Nanobody substitutions at the surface of a Rhodospirillales response regulator

The target is a two-component system response regulator from Rhodospirillales, possibly a single domain of the full protein, and the binder is a nanobody. All structures here are models, and every verdict on whether binding rises, falls or holds is computed rather than measured.

Target sequence: MAKTILVIEHNKLHLKLFNDILQANSFNTVLTSDERKAIELAKAHYPDLIIMGIRMPSLSDLDTTKLIKSEDDLKEIPIIAVTALTMKDDERNICDSGCDAYIKKPISVVPFIKTIQDFLR

Starting nanobody: QVQLVESGGGLVQAGGSLRLSCAASGSSVSDNSMGWYRQAPGKQRELVAAISRRGTLDYADSVKGRFTISRDNAKNTVYLQMNSLKPGDTAVYYCNLKRESGGVVVYYWGQGTQVTVSS

Folding the sequences together gives this model.
């Protein structure tokens, strides 16, 4: 059975790019450009992995990540942050949110897919 | 696959000492940044101590002078020596490994070990 990836990404061009890459690699996808829908969609679909686009400087994306990790039925779902954030304080905030990994924008397809596959093994 | 196993926690009286160990498998402690975090009930997880790949040390202000992070590359193990323990140090302590490669950072966590400091 194909794995399902929930993608939260506010930039609609990046959302389309991530979806195209994931679909080409045989993943099912659930997409939103609105982080406020993330928990609702996670509970509706119970995805195998979540990709969270982090806007700079946005605390709501990180707070949403923390909320997902605080839910007993969702907290085991791996979360990969995708972000342009490059400062040390930004990296600490990502780690503190409970993300399992982060990938710097612009993404490279091979590391992006490999990271996802490693978490889903 | 990376696994981290913490040990060395327990009950200790204030002023006492403990040494925590974190045995790593699936990745080398020398090739990655390693850290210790702690979480008290009802509080957010906080950094206690970290050691970078190059050996640069970082400590929370609340533990400076009392705690020492170190690693033994031959045993693939990271230690946290905790001296002059206070009741406020009571928490679950987690080992953390941060792997960086190709624009990707992955965080790995152990299961945690309980440290309880009685007055």
């Amino acid at each position: 059975m194909a794995k399902t990836i929930l993608v939260i990404e506010h930039n609609k061009l990046h959302l389309k790019l991530f979806n195209d890459i994931l679909q080409a690699n045989s993943f099912n996808t659930v997409l939103t450009s609105d982080e406020r829908k993330a928990i609702e969609l996670a509970k509706a679909h119970y995805p195998d992995l979540i990709i969270m686009g982090i806007r700079m400087p946005s605390l709501s994306d990180l707070d949403t990540t923390k909320l997902i990790k605080s839910e007993d039925d969702l907290k085991e779902i791996p979360i990969i942050a995708v972000t342009a954030l490059t400062m040390k304080d930004d990296e600490r905030n990502i780690c503190d949110s409970g993300c399992d990994a982060y990938i710097k924008k612009p993404i490279s397809v091979v590391p992006f897919i490999k990271t996802i596959q490693d978490f889903l093994r | 696959q990376v696994q981290l196993v913490e040990s060395g926690g327990g009950l200790v009286q204030a002023g006492g000492s403990l040494r925590l160990s974190c045995a790593a498998s699936g990745s080398s402690v020398s090739d990655n940044s390693m850290g210790w975090y702690r979480q008290a009930p009802g509080k957010q997880r906080e950094l206690v101590a970290a050691i970078s790949r190059r050996g640069t040390l970082d400590y929370a202000d609340s533990v400076k002078g009392r705690f020492t992070i170190s690693r033994d590359n031959a045993k693939n193990t990271v230690y946290l020596q905790m001296n002059s323990l206070k009741p406020g140090d009571t928490a679950v302590y987690y080992c953390n490994l941060k792997r960086e490669s190709g624009g990707v950072v992955v965080y790995y966590w152990g299961q945690g070990t309980q440290v309880t400091v009685s007055s």

Residues are numbered sequentially along each chain, not by an antibody scheme. The site on the target includes a helix carrying Glu91, Arg92, Ile94, Cys95 and Asp96, a loop with Cys99 and Asp100, and a strand from Ala101 to Lys104. Another loop follows with Lys105 and Pro106, and Pro111, Thr115 and Phe119 lie on a neighbouring helix.

In the starting model, the binder's CDR3 runs along the target strand, with Gly103, Val105 and Tyr107 making backbone hydrogen bonds to target Lys104, Tyr102 and Asp100, respectively. Binder Lys98 forms a salt bridge with target Glu91, and binder Asp58 with target Arg92. Each mutant is built on and compared with the reference, meaning the best design so far, initially this starting nanobody.

In the presence of E100G, in CDR3, predicted binding to the target is enhanced. Binder Glu100 sits close to target Glu91, placing like charges together. Glycine makes no lasting contact of its own, but binder Tyr107 now rests against Glu91 and hydrogen bonds to it. Relief of charge repulsion is the likely benefit. This mutant becomes the reference.

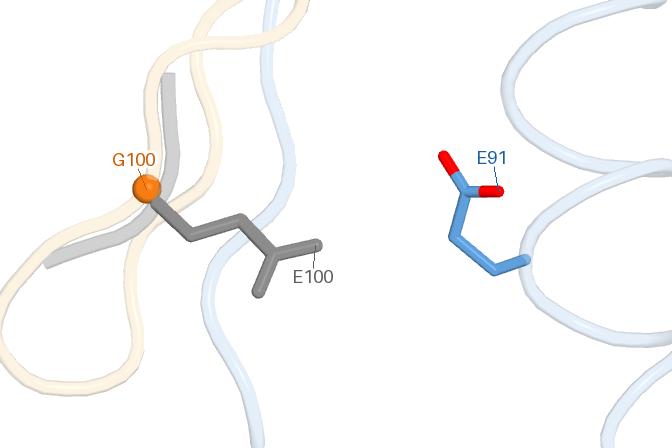
E100G beside target Glu91, with the old side chain in gray, the new one in orange and target residues in blue, as in all the close-ups. Dashes in these pictures mark polar contacts in a single prediction; only those that persist from model to model count as bonds in the text.

Adding K98F and G100E to CDR3 is expected to make binding tighter. Binder position 98 trades its salt bridge with target Glu91 for a phenyl ring lying against Glu91, Arg92 and Cys95. The restored binder Glu100 now pairs with target Lys104. Elsewhere, binder Tyr37 gains hydrogen bonds to target Arg92 and Asp96, and binder Arg53 forms a salt bridge with Glu91, while the Asp58 bridge and Tyr107's new contacts with Glu91 are lost.

The ring plausibly suits the cysteine and the nonpolar stems of the charged side chains around it, and glutamate seems acceptable at position 100 once it has a positive partner. The credit cannot be divided between the substitutions, and both are carried into the new reference.

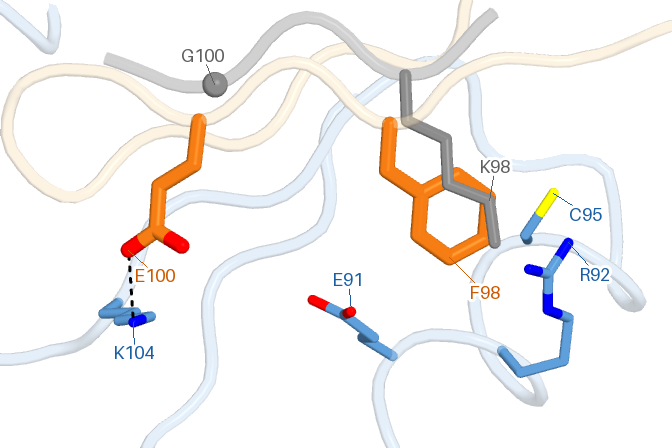
K98F and G100E with target Glu91, Arg92, Cys95 and Lys104.

The predicted consequence of S33H and G35Y, both in CDR1, is greatly weakened binding. Binder Ser33 only grazes target Glu91 and Arg92, and Gly35 grazes Arg92. Histidine still just brushes Glu91, tyrosine finds no stable partner, and the binder's Arg53 salt bridge disappears. The added bulk may disturb how the nanobody sits against the helix, though either substitution could be responsible. Neither is kept.

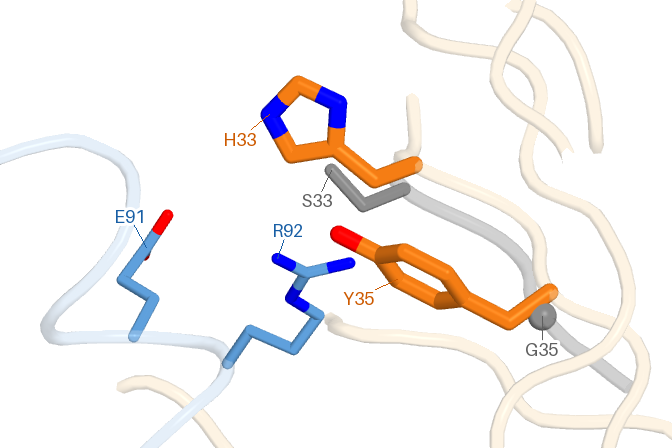
S33H and G35Y with target Glu91 and Arg92.

After R53S in CDR2 and V105S in CDR3, modelled affinity for the target is sharply reduced. In the reference, binder Arg53 pairs with target Glu91, while Val105 lies against target Tyr102 and hydrogen bonds to its backbone. The mutant cannot be placed reliably on the target, so its contacts are unknown. Serine offers neither the charge nor the nonpolar surface, and it favours an extended strand less than valine does, any of which might contribute. The reference stands.

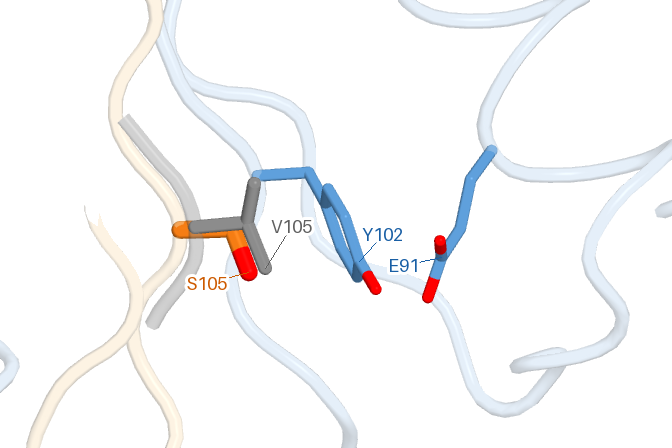
V105S with target Glu91 and Tyr102.

With S33T in CDR1, binding appears essentially unaffected in the prediction. Like the serine it replaces, threonine sits at the fringe of the interface, just brushing target Arg92. The salt bridge from binder Arg53 to target Glu91 is lost without evident cost, which suggests that it contributes little. The reference keeps Ser33.

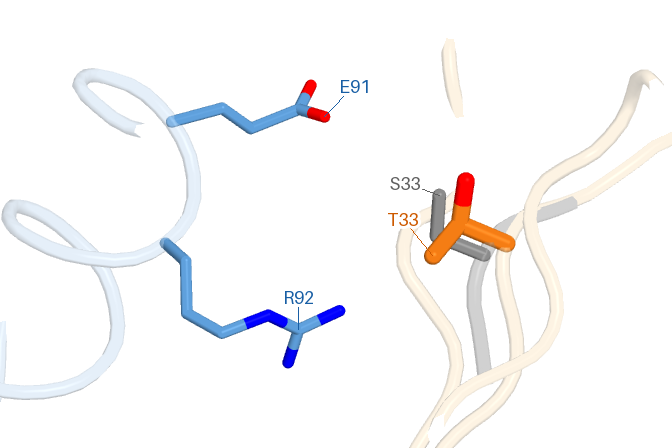
S33T with target Glu91 and Arg92.

Introducing F98D into the binder is predicted to make binding far weaker. Aspartate retains none of the ring's contacts with target Glu91, Arg92 and Cys95. The binder also loses the Arg53 bridge and the hydrogen bonds from Asn96 to target Arg92 and from Tyr107 to the backbone of target Cys95. This single substitution shows that position 98 matters, probably because a short acid both leaves the patch uncovered and brings negative charge near Glu91. Phe98 stays.

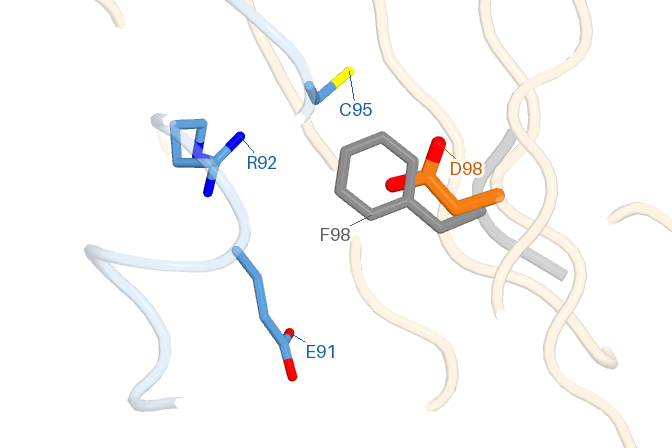
F98D with target Glu91, Arg92 and Cys95.

For G35L together with F98L, the computed consequence is much weaker binding. Neither leucine settles against the target, so the contacts of binder Phe98 with the helix go unreplaced. Binder Tyr37 and Asn96 lose their hydrogen bonds to target Arg92, and the Arg53 bridge breaks. A branched aliphatic side chain may be a poor stand-in for a flat ring, but the new bulk at position 35 could also be the cause. Both are discarded.

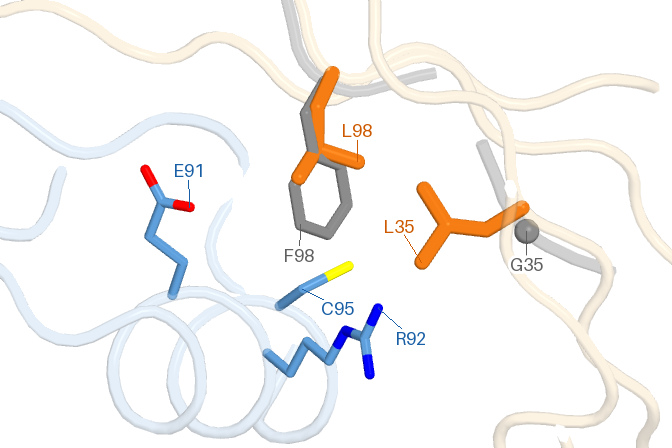
F98L and G35L with target Glu91, Arg92 and Cys95.

Affinity after F98Q and Y107I, both in CDR3, is predicted to be reduced. Glutamine only skims target Cys95 and Tyr102. Binder Tyr107 has broad contact with target Ile94, Cys95 and the stretch from Cys99 to Tyr102, and hydrogen bonds to the backbone of Glu91 and Cys95. Isoleucine keeps only the contacts with Cys95 and Tyr102 and the backbone pairing with Asp100.

On the binder, the Asp58 bridge returns and Val104 reaches target Pro111, but Tyr37's hydrogen bonds and the Arg53 bridge are lost. Thinner coverage of the helix may explain the net decline. The reference is unchanged.

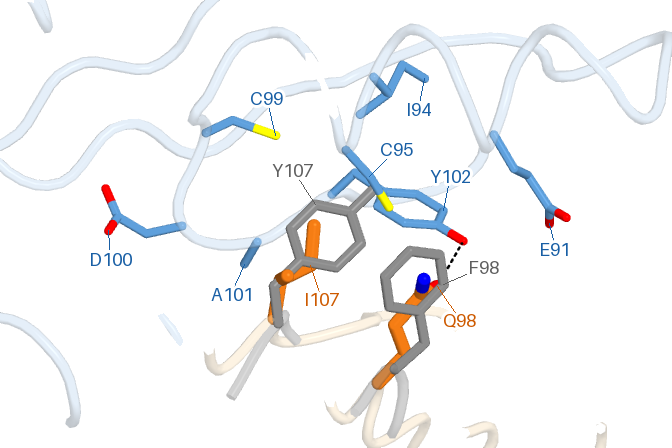
Y107I and F98Q with target Glu91, Ile94, Cys95 and Cys99 through Tyr102.

In the presence of G102L and Y107D, both in CDR3, predicted binding is severely diminished. Binder Gly102 makes only glancing contact with target Pro111, whereas Tyr107 sits between the helix and the strand. Modelling gives no trustworthy arrangement for this mutant. Aspartate would put a charge on a largely nonpolar surface near target Asp100, and leucine could restrict a bend that glycine permits, but these remain conjectures. Neither is retained.

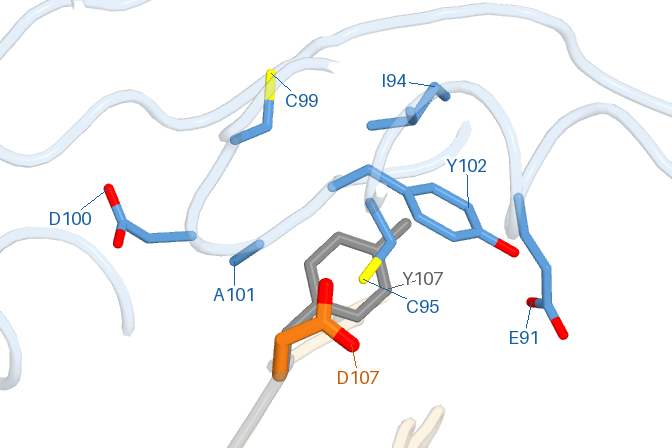
Y107D, with the mutant laid onto the reference's pose, beside target Glu91, Ile94, Cys95 and Cys99 through Tyr102.

Adding R53K in CDR2 and G103R in CDR3 should, by the prediction, make binding tighter. Binder Lys53 gives up the salt bridge with target Glu91 and finds no other partner. Binder Arg103 preserves glycine's backbone pairing with target Lys104, and additionally lies against that residue and hydrogen bonds to the backbone of Lys105. Its long side chain seems to extend the interface toward the loop, making it the likelier source of the gain, although it is not tested alone. This mutant becomes the reference.

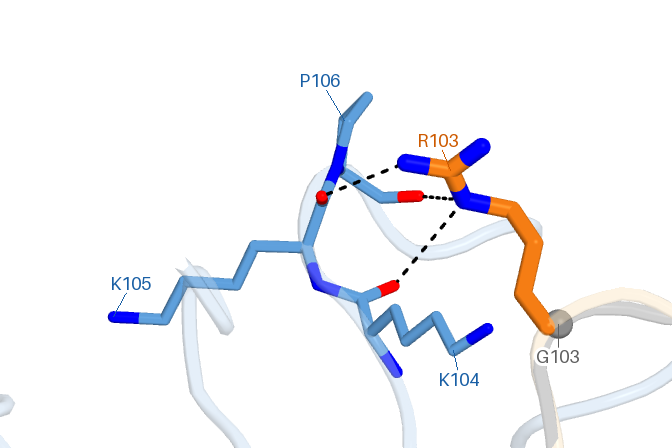
G103R with target Lys104, Lys105 and Pro106.

The modelled consequence of F98R is weakened binding. Binder Arg98 touches target Glu91 and forms a salt bridge with it, but abandons Arg92 and Cys95. Binder Tyr37 loses its hold on target Asp96, Tyr107 exchanges its hydrogen bond to the Glu91 backbone for other contacts with that residue, and framework Gln44 reaches target Lys66. A matched charge apparently does not compensate for the ring's wider coverage. Phe98 is retained.

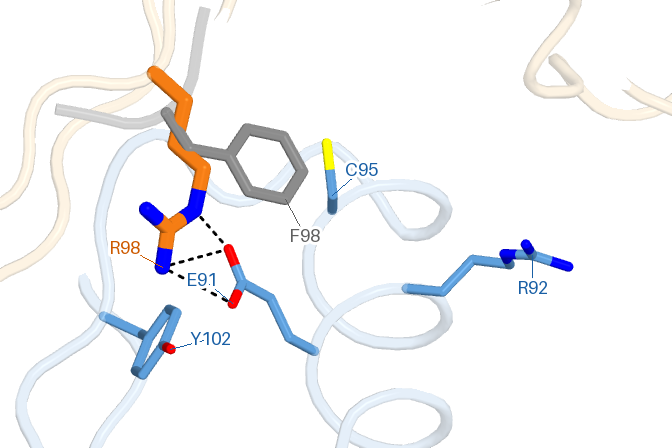
F98R with target Glu91, Arg92, Cys95 and Tyr102.

After G35Y and Y107W, computed affinity is greatly reduced. Binder Tyr35 merely brushes target Arg92, as glycine does. Trp107 covers the same target residues as tyrosine and keeps the backbone pairing with Asp100, but lacks the hydrogen bonds to the backbone of Glu91 and Cys95. Binder Tyr37, Phe98 and Trp109 lose their side-chain packing with target Asp96, Arg92 and Cys95, respectively. One or both larger side chains may be pushing the binder off the helix, and neither is carried forward.

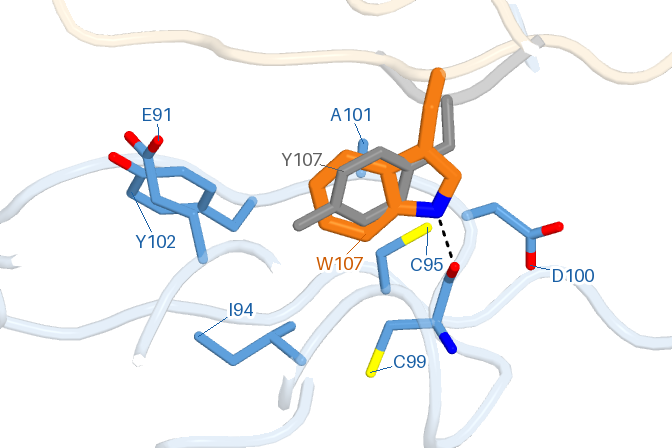
Y107W with target Glu91, Ile94, Cys95 and Cys99 through Tyr102.

With F98V, binding to the target appears diminished in the model. Valine is hydrophobic but seems too short to reach the patch that phenylalanine covers. Binder Tyr37 and Leu47 no longer lie against target Asp96 and Arg92, and Tyr107 loses its hydrogen bond to the Cys95 backbone. The ring thus seems to support its neighbours' contacts as well as its own. The reference stays as it is.

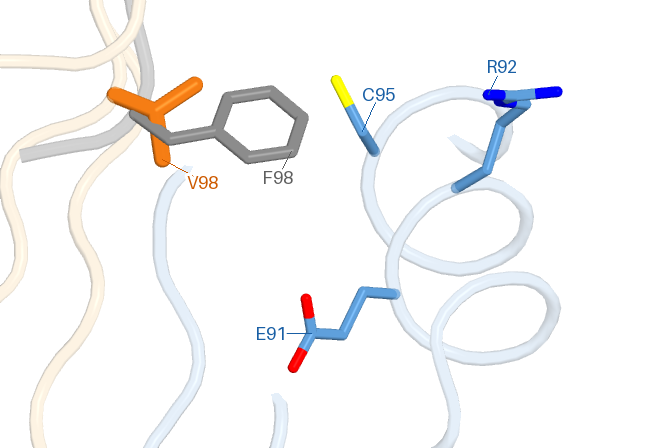
F98V with target Glu91, Arg92 and Cys95.

Adding A50T in CDR2 along with F98Y is expected to make binding much weaker. Binder Ala50 lightly touches target Arg92, and threonine does not keep that contact. Tyr98 still lies against target Glu91 and Cys95, but no longer against Arg92. These modest changes do not explain so large a drop, and the extra hydroxyl on the ring cannot be separated from the larger residue at position 50. Both are dropped.

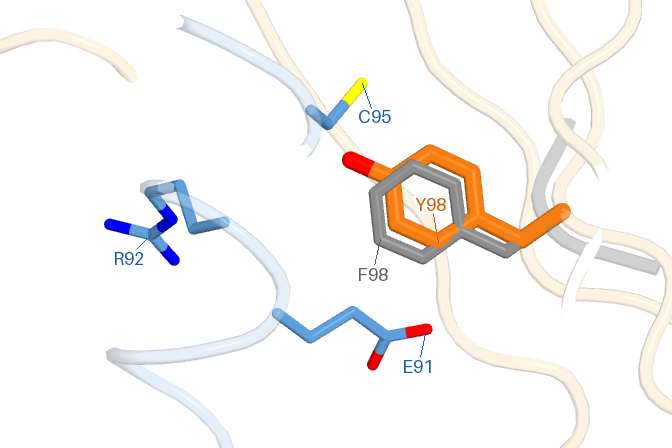
F98Y with target Glu91, Arg92 and Cys95.

The predicted consequence of F98N and V106L, both in CDR3, is substantially weakened binding. The small, polar Asn98 only grazes target Cys95. Binder Val106 touches both Ala101 and Phe119 of the target, whereas leucine keeps only Phe119, and binder Tyr107 loses its hydrogen bond to the Glu91 backbone. Loss of the ring probably contributes, and leucine may also fit less snugly beside the strand. The reference holds.

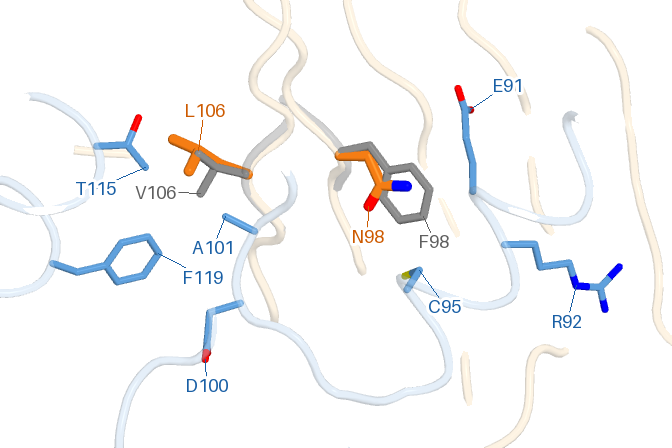
V106L and F98N with target Glu91, Arg92, Cys95, Asp100, Ala101, Thr115 and Phe119.

Expected affinity after F98M and V105L, both in CDR3, is far lower. Methionine keeps contact with target Cys95 alone. Binder Leu105 preserves valine's interactions with target Tyr102 and also reaches Glu91. However, binder Glu100 is again close to Glu91, and Tyr107 loses its hydrogen bond to the Cys95 backbone. Poorer coverage of the helix and renewed charge repulsion are both plausible causes. Neither substitution is adopted.

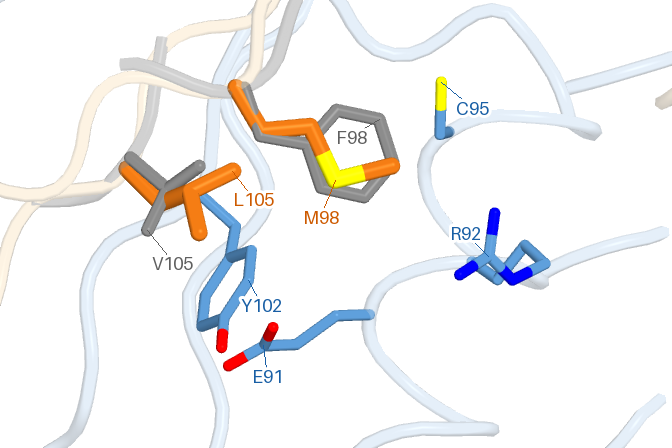
V105L and F98M with target Glu91, Arg92, Cys95 and Tyr102.

In the presence of F98V and R103K, computed binding is diminished. Valine again fails to engage the helix, with accompanying losses at binder Tyr37 and Tyr107. Binder Lys103 keeps arginine's interactions with target Lys104, while its other hydrogen bond moves from the backbone of Lys105 to that of Pro106. The decline resembles that of F98V alone, suggesting that lysine is a reasonable substitute at position 103. The reference keeps Phe98 and Arg103.

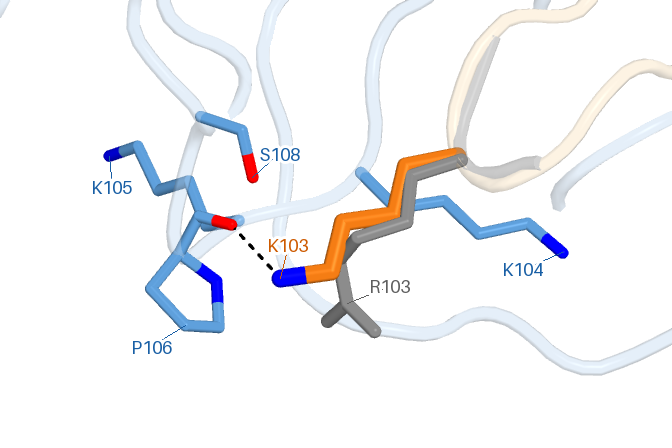
R103K with target Lys104, Lys105, Pro106 and Ser108.

Adding T56E in CDR2 and Y107I is predicted to leave binding about the same. Neither residue at binder position 56 engages the target. Ile107 touches target Cys95 and Asp100 and preserves the backbone pairing, but gives up tyrosine's other contacts, while binder Tyr37 and Phe98 lose packing with target Asp96 and Arg92. The contacts do not explain why this costs so little. The result hints that F98Q drives the earlier decline seen with Y107I, although the backgrounds differ and Glu56 might compensate here. The reference is kept.

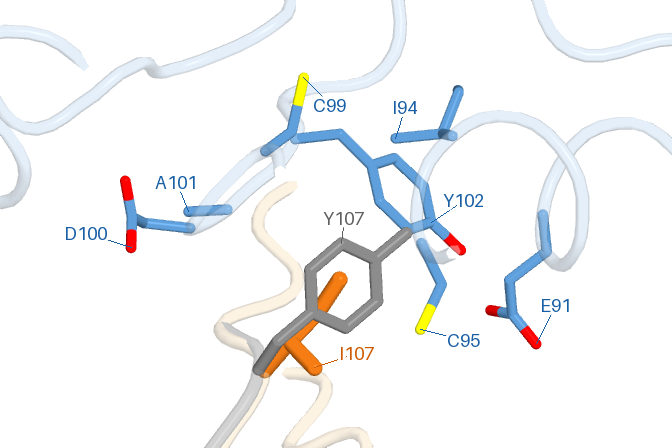
Y107I with target Glu91, Ile94, Cys95 and Cys99 through Tyr102.

For F98Y combined with V106A, the modelled consequence is greatly weakened binding. No dependable complex emerges, so new contacts cannot be read. Alanine would offer less surface to target Ala101 and Phe119 than binder Val106 does, and tyrosine would add a polar group where Phe98 meets the helix. Both mutants containing Tyr98 fare badly, but each carries another substitution. These changes are set aside.

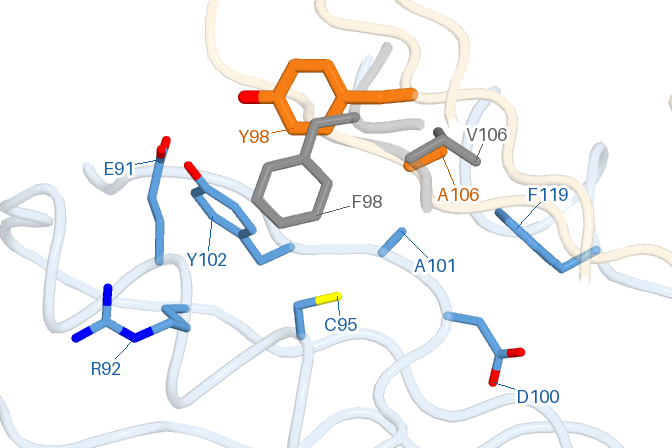
V106A and F98Y with target Glu91, Arg92, Cys95, Asp100, Ala101, Tyr102 and Phe119.

The best design overall is the reference established by R53K and G103R. It differs from the start by R53K, K98F and G103R, with position 100 back at glutamate. Its predicted binding is far better than that of the starting nanobody, and its modelled interface carries moderate confidence.

Final nanobody: QVQLVESGGGLVQAGGSLRLSCAASGSSVSDNSMGWYRQAPGKQRELVAAISKRGTLDYADSVKGRFTISRDNAKNTVYLQMNSLKPGDTAVYYCNLFRESGRVVVYYWGQGTQVTVSS

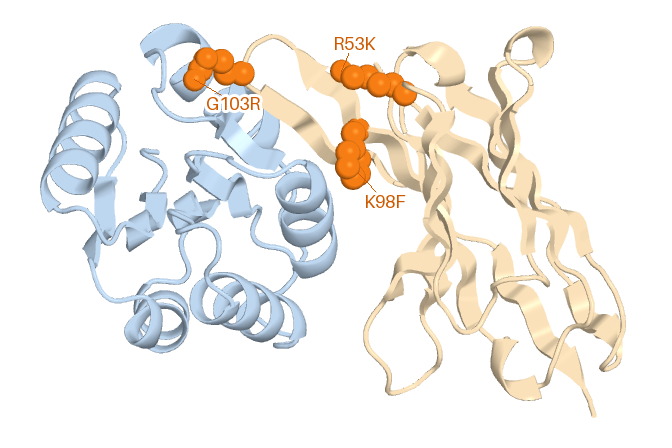
The whole final complex, with the target in pale blue, the binder in pale orange and side chains that differ from the start as orange spheres.

The predictions favour a binder whose CDR3 pairs with the target backbone from Asp100 to Lys104 while covering the helix around Cys95. The clearest preference is for phenylalanine at binder position 98, against target Glu91, Arg92 and Cys95. Aspartate, arginine and valine each do worse there as single substitutions, and no paired mutant that replaces it matches the reference. Binder Tyr37, Leu47 and Trp109 complete the cover of this helix from the framework.

Along the strand, the favoured design keeps compact, nonpolar valines at binder positions 104 to 106, facing target Tyr102, Ile103, Ala101, Thr115 and Phe119, though none is varied alone. Position 103 appears to suit a long side chain that can donate a hydrogen bond to the target loop, arginine or perhaps lysine. Tyrosine gives the broadest interactions at position 107, with isoleucine tolerated in one setting. Glutamate at binder position 100 fits when it pairs with target Lys104.

The predictions argue against acidic side chains close to target Glu91, and against trading the Phe98 ring for a salt bridge. On evidence from paired substitutions only, they also discourage enlarging binder Gly35, shrinking Val105 or Val106, and placing aspartate or tryptophan at position 107.